The target is the cytoplasmic chaperone TorD from Psychrobacter, possibly just one domain of it.

Target sequence: MREIDKLLSPLEALQKAVETAGGQTELAKSIDPNQEKLKQQNIWNWLNRDKKTSAKWVVKVSQATGVSCHELRPDIFPEPANDPSNQQDLA

Starting nanobody, numbered sequentially along the chain: DVQLVESGGGLVQAGGSLGLSCAASGTIFEPLLVGWYRQAPGKQREMVATSPPGLSANYADSAKGRFTISRDNAKNTVYLQMNSLKPEDTAVYYCNYIFLDDDENILNYWGQGTQVTVSS

Modelled complex:
């Protein structure tokens, strides 16, 4: 059973995503290479001000890092109702 | 304001197939998550399938391999194709849309439900 005797907080999941990408700038570039809409400062604000990933960007953060949408924003993305083996791979 | 209109429910024999659809209308925002849930008599509502945009769909174990969720974003419609139906699939099926509005508020909408009955 993998759901998760210990769900990361939204902040901890975001920190994991930042670490996976190699830093705040690297995460921003992986999502928006031209950095016209998403910059390091935005991710700094998520980490330090909001304590969670922006709902607007959560899917793209998940795609870039493999940290699931459920881990990043459990308030939006509910866990599957059954067997953890039924979860899809992180993108 | 958003209205969800479900259709496609009905009576079908075991082993048969049925396609559900759910069209969203009104003030439409970009969906964060769409999905199908069901509730059988005397049971709690359970997830059947969810589809986050740009990521793989999630399926309940009971649906995996038999049901397929799909989306037509141009029509703001989500579908559930149900194959190899069993009597235990009998339930009211509900679509669910989660939107993000321009102010980044999370808006959660449910359909009225459509009955699916699978006879032996």
């Amino acid at each position: 059973m993998r759901e998760i005797d210990k769900l990361l907080s939204p902040l901890e999941a975001l920190q994991k995503a930042v670490e996976t990408a190699g830093g705040q700038t690297e995460l921003a570039k992986s999502i928006d290479p031209n950095q016209e809409k998403l910059k390091q400062q935005n991710i700094w604000n998520w980490l330090n001000r909001d304590k969670k990933t922006s709902a607007k960007w959560v899917v793209k953060v998940s795609q870039a890092t493999g940290v699931s949408c459920h881990e990043l924003r459990p308030d939006i993305f509910p866990e599957p109702a059954n067997d953890p083996s039924n979860q899809q791979d992180l993108a | 304001d958003v209205q969800l209109v479900e259709s496609g429910g009905g009576l079908v024999q075991a082993g048969g197939s049925l396609g559900l659809s759910c069209a969203a209308s009104g003030t439409i925002f970009e969906p964060l998550l769409v999905g199908w849930y069901r509730q059988a008599p005397g049971k709690q509502r359970e997830m059947v399938a969810t589809s986050p945009p740009g990521l793989s769909a999630n399926y309940a174990d009971s649906a995996k391999g038999r049901f397929t969720i799909s989306r037509d974003n141009a029509k703001n419609t989500v579908y559930l194709q149900m194959n190899s139906l069993k009597p235990e699939d009998t339930a009211v099926y509900y679509c669910n849309y989660i939107f993000l509005d321009d102010d980044e508020n999370i808006l959660n909408y449910w359909g009225q439900g459509t009955q699916v009955t699978v006879s032996s």

All structures and effects on binding here are computational predictions, not measurements.

## Mutant 1

What does G54T+L55H+S56Y do in CDR2?

Result: The mutant ranks lower than the starting reference. Originally, binder Gly54 hydrogen-bonds through its backbone to target Gln63, and binder Leu55 rests against target Val59 and Gln63. The bulkier loop may fit poorly, but its placement is too uncertain to tell.

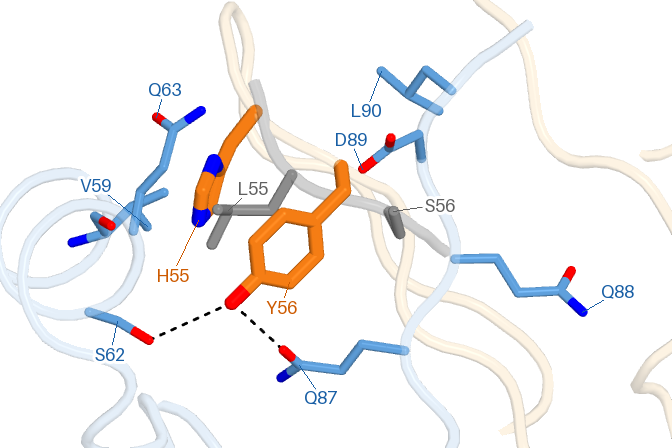
L55H and S56Y near target Val59 and Gln63, with old side chains gray, new ones orange and target residues blue. In every panel, a dashed line is a polar contact in that particular model; some don't hold up in repeat predictions, and the text doesn't count them.

## Mutant 2

How does L33N+Y59M+I106V, spanning all three CDRs, fare?

Result: It is expected to enhance affinity and becomes the reference. Binder Asn33 keeps leucine's contact with target Phe77 and adds a hydrogen bond to the target's Ile76 backbone, plausibly driving the gain. Binder Val106 still meets target Ile76, and binder Met59 grazes target Pro80. As the pose shifts, binder Leu55 trades target Gln63 for Phe77.

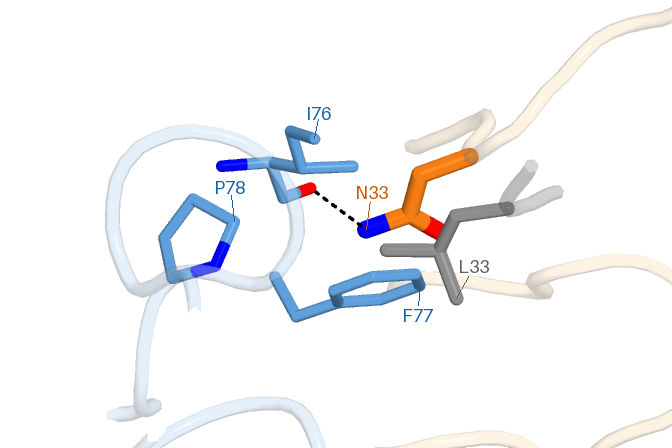
L33N beside target Ile76, Phe77 and Pro78.

## Mutant 3

What happens with N33Y+N58M?

Result: The modelled interaction gets much weaker, with no reliable pose. Binder position 58 had no steady contact, so the likelier cause is tyrosine displacing the small amide that bonds to the target's Ile76 backbone.

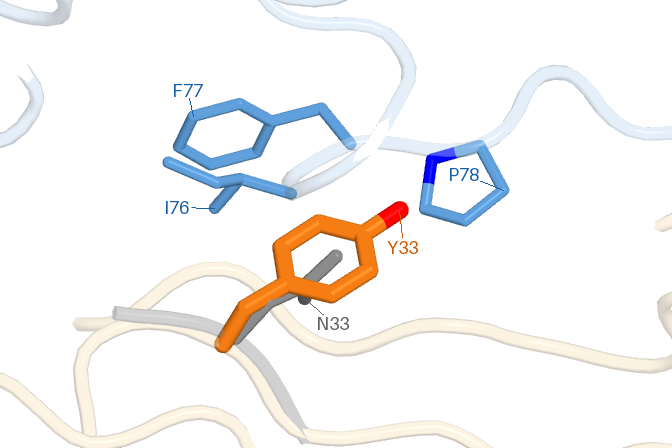
N33Y overlaid on the reference pose, near target Ile76 and Phe77.

## Mutant 4

Does L32I+N33G+L100I change the ranking?

Result: It ranks lower. Binder Gly33 loses both of asparagine's contacts, and binder residue 32 moves from target Ile76 to Phe77. Binder Ile100 adds target Ala55, but the shifted pose breaks the salt bridge from binder Glu104 to target Lys56. New CDR2 hydrogen bonds apparently cannot compensate.

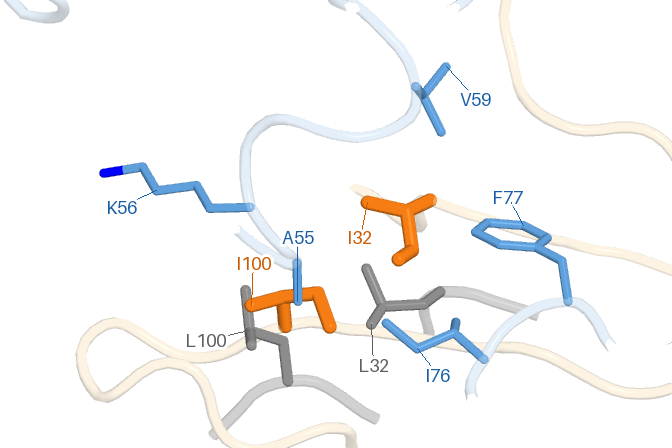
L32I and L100I among target Ala55, Lys56, Ile76 and Phe77.

## Mutant 5

What about L32Q+P52T+L100I?

Result: Affinity is expected to fall. Binder Gln32 and Thr52 retain target Ile76 and Phe77, respectively, while binder Ile100 leaves target Lys56 for Ala55 and Ile76. Electrostatics may matter: the Glu104 salt bridge disappears again, and binder Asp61 approaches the like-charged target Asp83.

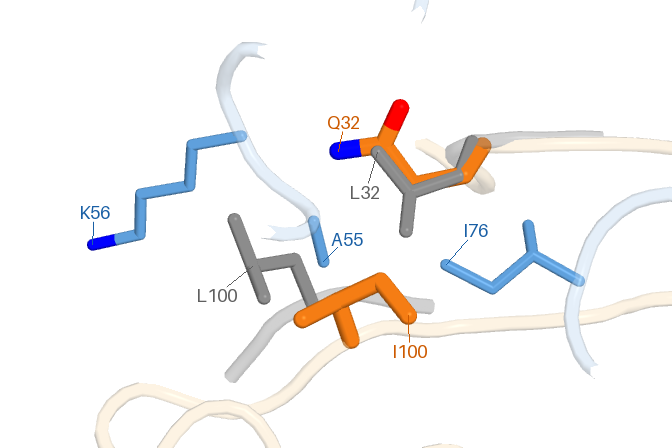
L32Q and L100I near target Ala55, Lys56 and Ile76.

## Mutant 6

Where does F29Y+G54K+S56G land?

Result: This mutant ranks higher and takes over as the reference. Binder Lys54 now lies against target Val59, which binder Leu55 releases as the pose shifts. Lysine's long hydrocarbon stem suits a valine neighbor and may explain the gain. Binder positions 29 and 56 make no steady contact before or after.

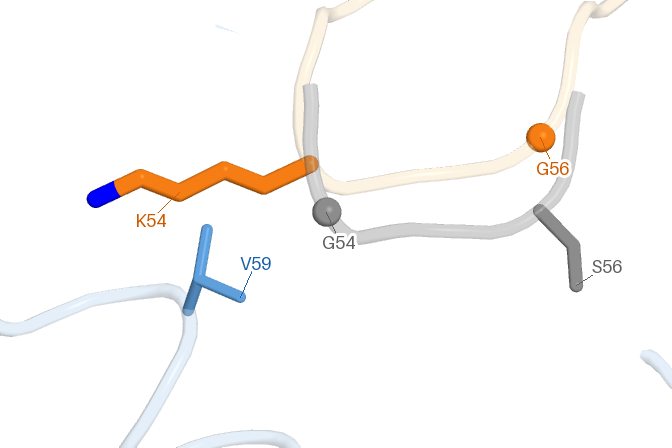
G54K and S56G near target Val59.

## Mutant 7

How do the larger side chains of L32M+L55Y fare?

Result: Predicted affinity drops sharply. Binder Met32 still touches target Ile76, but binder Tyr55 gives up leucine's contacts with target Cys69 and Phe77 for Val59. The ring may be too large for leucine's niche.

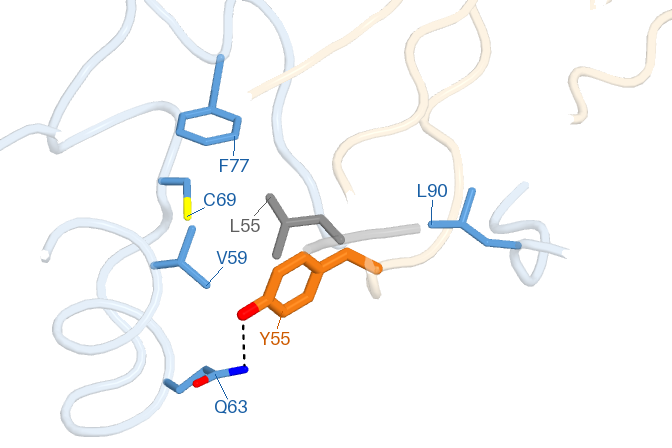
L55Y among target Val59, Cys69 and Phe77.

## Mutant 8

What is the effect of P53A+M59Y+N108D?

Result: The mutant ranks far lower. None of these binder positions holds a steady contact before or after, so direct contacts don't explain it. Binder Leu55 does lose target Phe77, perhaps because replacing the rigid Pro53 loosens CDR2.

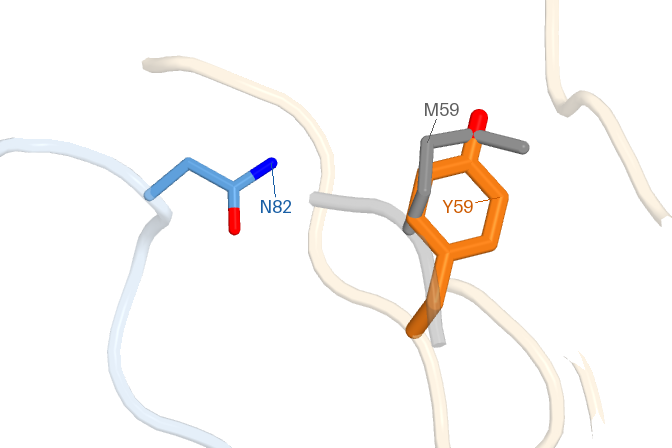
M59Y near target Asn82.

## Mutant 9

What comes of T50S+V106D?

Result: The modelled interaction weakens greatly, and the pose becomes uncertain. Binder Thr50 had no steady partner, whereas binder Val106 sat against target Ile76. Placing a charge beside that hydrophobic side chain is probably costly.

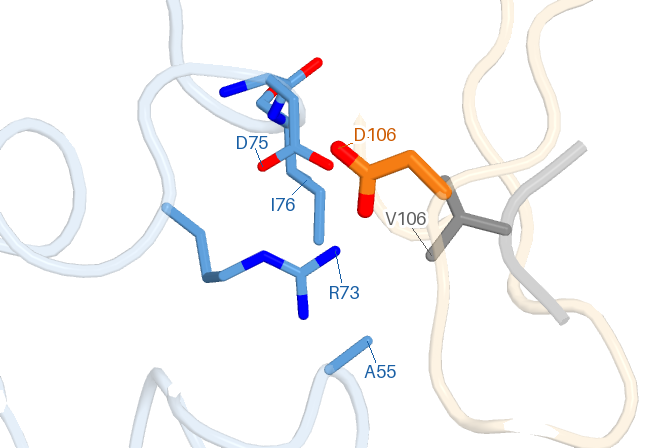
V106D overlaid on the reference pose, near target Asp75 and Ile76.

## Mutant 10

How does N33G+K54D+A57D compare?

Result: It ranks far lower, without a dependable pose. Glycine removes the binder's side-chain hydrogen bond to target Ile76, and aspartate lacks the stem that binder Lys54 laid against target Val59. Either could be responsible.

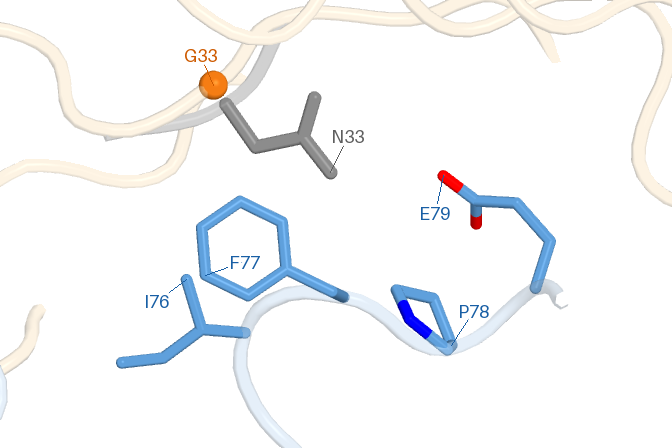
N33G overlaid on the reference pose, near target Ile76 and Phe77.

## Mutant 11

What does L32E+K54Y+L55F do?

Result: It is expected to reduce affinity greatly, and no clear binding mode emerges. A charge replaces the binder leucine touching target Ile76, while two rings may crowd the patch formed by target Val59, Cys69 and Phe77.

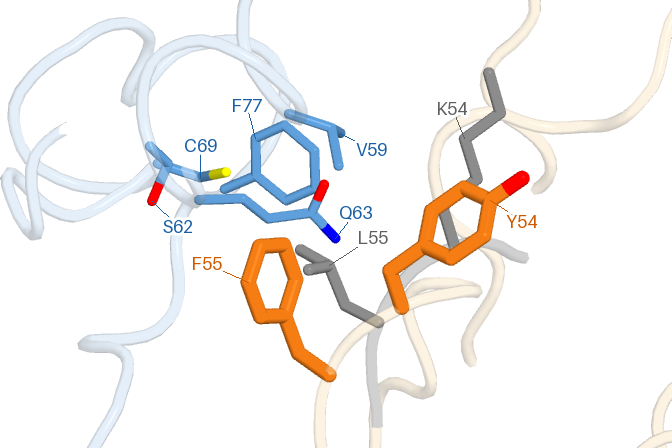
K54Y and L55F near target Val59, Cys69 and Phe77.

## Mutant 12

Where does L32W+P52Q+K54I rank?

Result: Far below the reference, with its placement unresolved. The original binder residues touched target Ile76, Phe77 and Val59, respectively. Tryptophan's bulk or the loss of proline's rigidity could disrupt this patch.

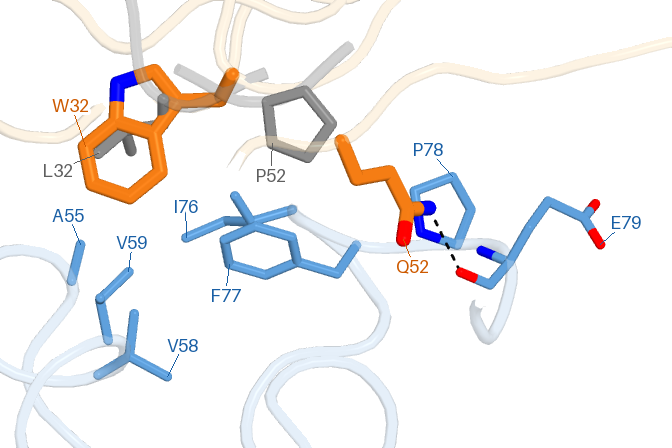
L32W and P52Q near target Val59, Ile76 and Phe77.

## Mutant 13

What happens with N58A+I98W+E104L?

Result: The modelled interaction gets much weaker. Binder Trp98 reaches target Asp75 as well as Ile76, but binder Val106 loses Ile76, suggesting crowding. Binder Leu104 still touches target Lys56 yet cannot pair with its charge. Binder Ala58 brushes only target Pro80, where asparagine also skimmed Glu79 and Ala81.

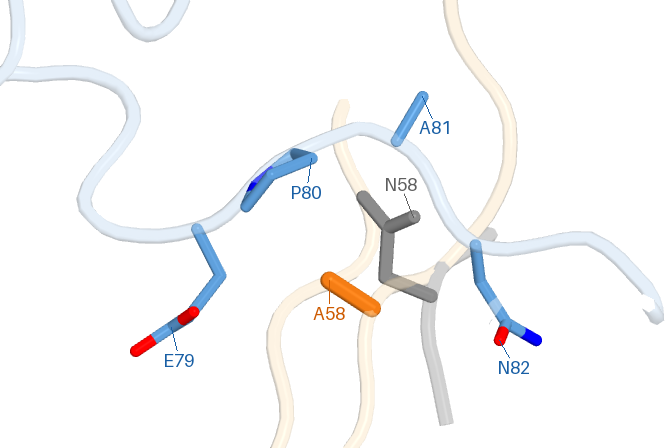
N58A beside target Glu79, Pro80 and Ala81.

## Mutant 14

How does L32G+P52Q+L100A fare?

Result: Expected affinity falls steeply, and the pose is unreliable. Shrinking both binder leucines likely strips hydrophobic cover from target Ile76, Ala55 and Lys56, while polar glutamine replaces the proline against target Phe77.

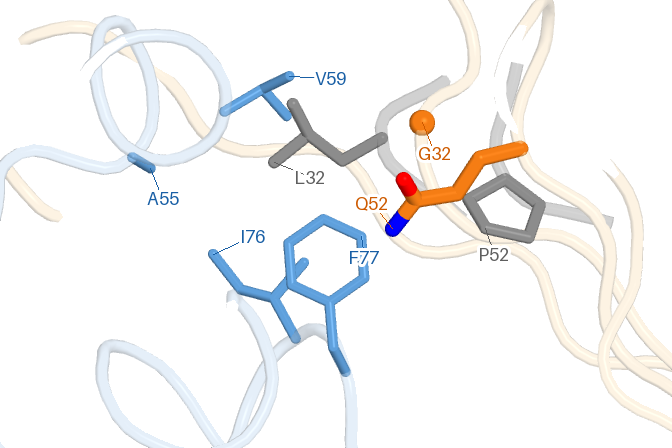
L32G and P52Q overlaid on the reference pose, near target Ile76 and Phe77.

## Mutant 15

Does N33D+M59S make a difference?

Result: It ranks far lower and has no trustworthy pose. Binder Met59 had no steady contact, pointing toward position 33. Aspartate resembles asparagine in shape but cannot donate a side-chain hydrogen bond, which the target's Ile76 backbone probably requires.

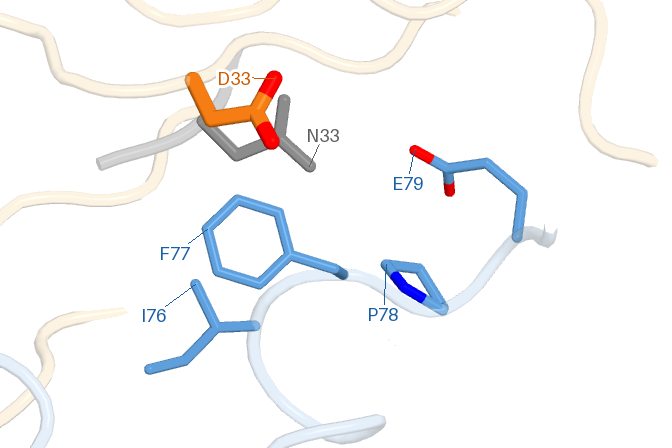
N33D overlaid on the reference pose, near target Ile76 and Phe77.

## Mutant 16

What is the effect of P31L+T50D?

Result: The modelled interaction gets stronger, making this the reference. Binder position 31 still has no steady contact, and binder Asp50 newly grazes target Pro78. The pose shifts, bringing the binder's framework Met47 against that proline too. These modest changes only partly explain the gain.

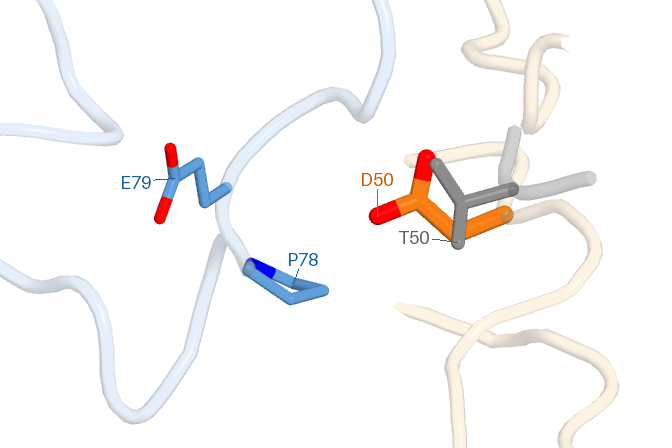
T50D beside target Pro78 and Glu79.

## Mutant 17

What about restoring two starting residues with N33L+K54G?

Result: The mutant ranks far lower. Binder Leu33 touches target Phe77 but forfeits the hydrogen bond to Ile76. Binder Gly54 swaps target Val59 for a backbone bond to Gln63. In the shifted pose, binder Leu55 and Met47 lose target Cys69, Phe77 and Pro78, suggesting that the replaced pair helps position its neighbors.

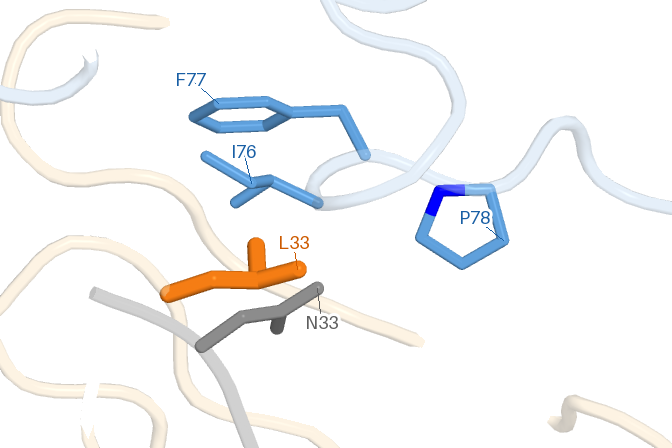
N33L beside target Ile76, Phe77 and Pro78.

## Mutant 18

How does N33D+D50L compare?

Result: It is expected to reduce affinity sharply, with no settled pose. Binder Asp50 only skimmed target Pro78, so losing asparagine's hydrogen bond to target Ile76 is again the likelier cause.

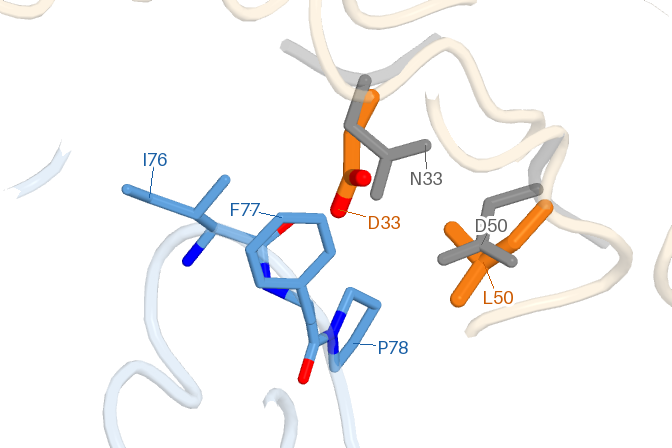
N33D and D50L overlaid on the reference pose, near target Ile76, Phe77 and Pro78.

## The best design

Mutant 16 is best overall, ranking far above the start with a confidently predicted interface. It carries F29Y+P31L+L33N+T50D+G54K+S56G+Y59M+I106V.

Final sequence: DVQLVESGGGLVQAGGSLGLSCAASGTIYELLNVGWYRQAPGKQREMVADSPPKLGANMADSAKGRFTISRDNAKNTVYLQMNSLKPEDTAVYYCNYIFLDDDENVLNYWGQGTQVTVSS

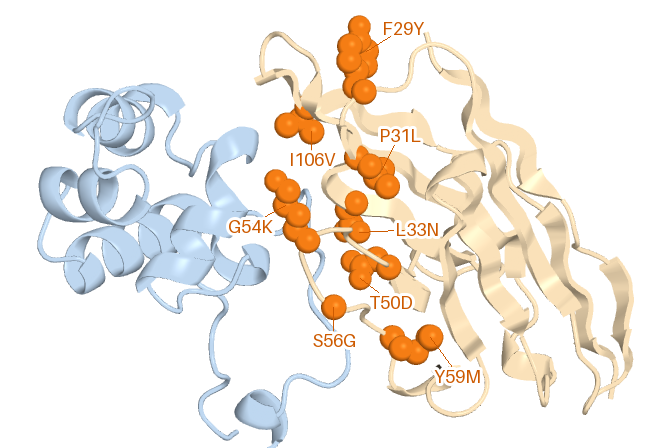
The final complex, with the target pale blue, the binder pale orange and mutated side chains as orange spheres.

## What TorD wants from a binder

No mutation is tested alone, so individual preferences are inferences. The predictions favor hydrophobic cover for the target's Ile76 and Phe77: binder Leu32 and Ile98 against the former, Pro52 and Leu55 against the latter, with Leu55 also reaching target Cys69. Beside them belongs a small hydrogen-bond donor, binder Asn33, for the target's Ile76 backbone. Every mutant replacing that asparagine ranks lower.

Around this core, the predictions favor binder Lys54's long stem against target Val59, and binder Leu100 and acidic Glu104 at target Lys56. The framework contributes too, with binder Met47 on target Pro78 and Pro80, and binder Asp61 and Lys64 at target Asn82.

They disfavor aromatic rings at binder positions 32, 33, 54, 55 and 98, acids at 32, 33, 54 and 106, and shrinking or otherwise replacing Leu32 and Leu100.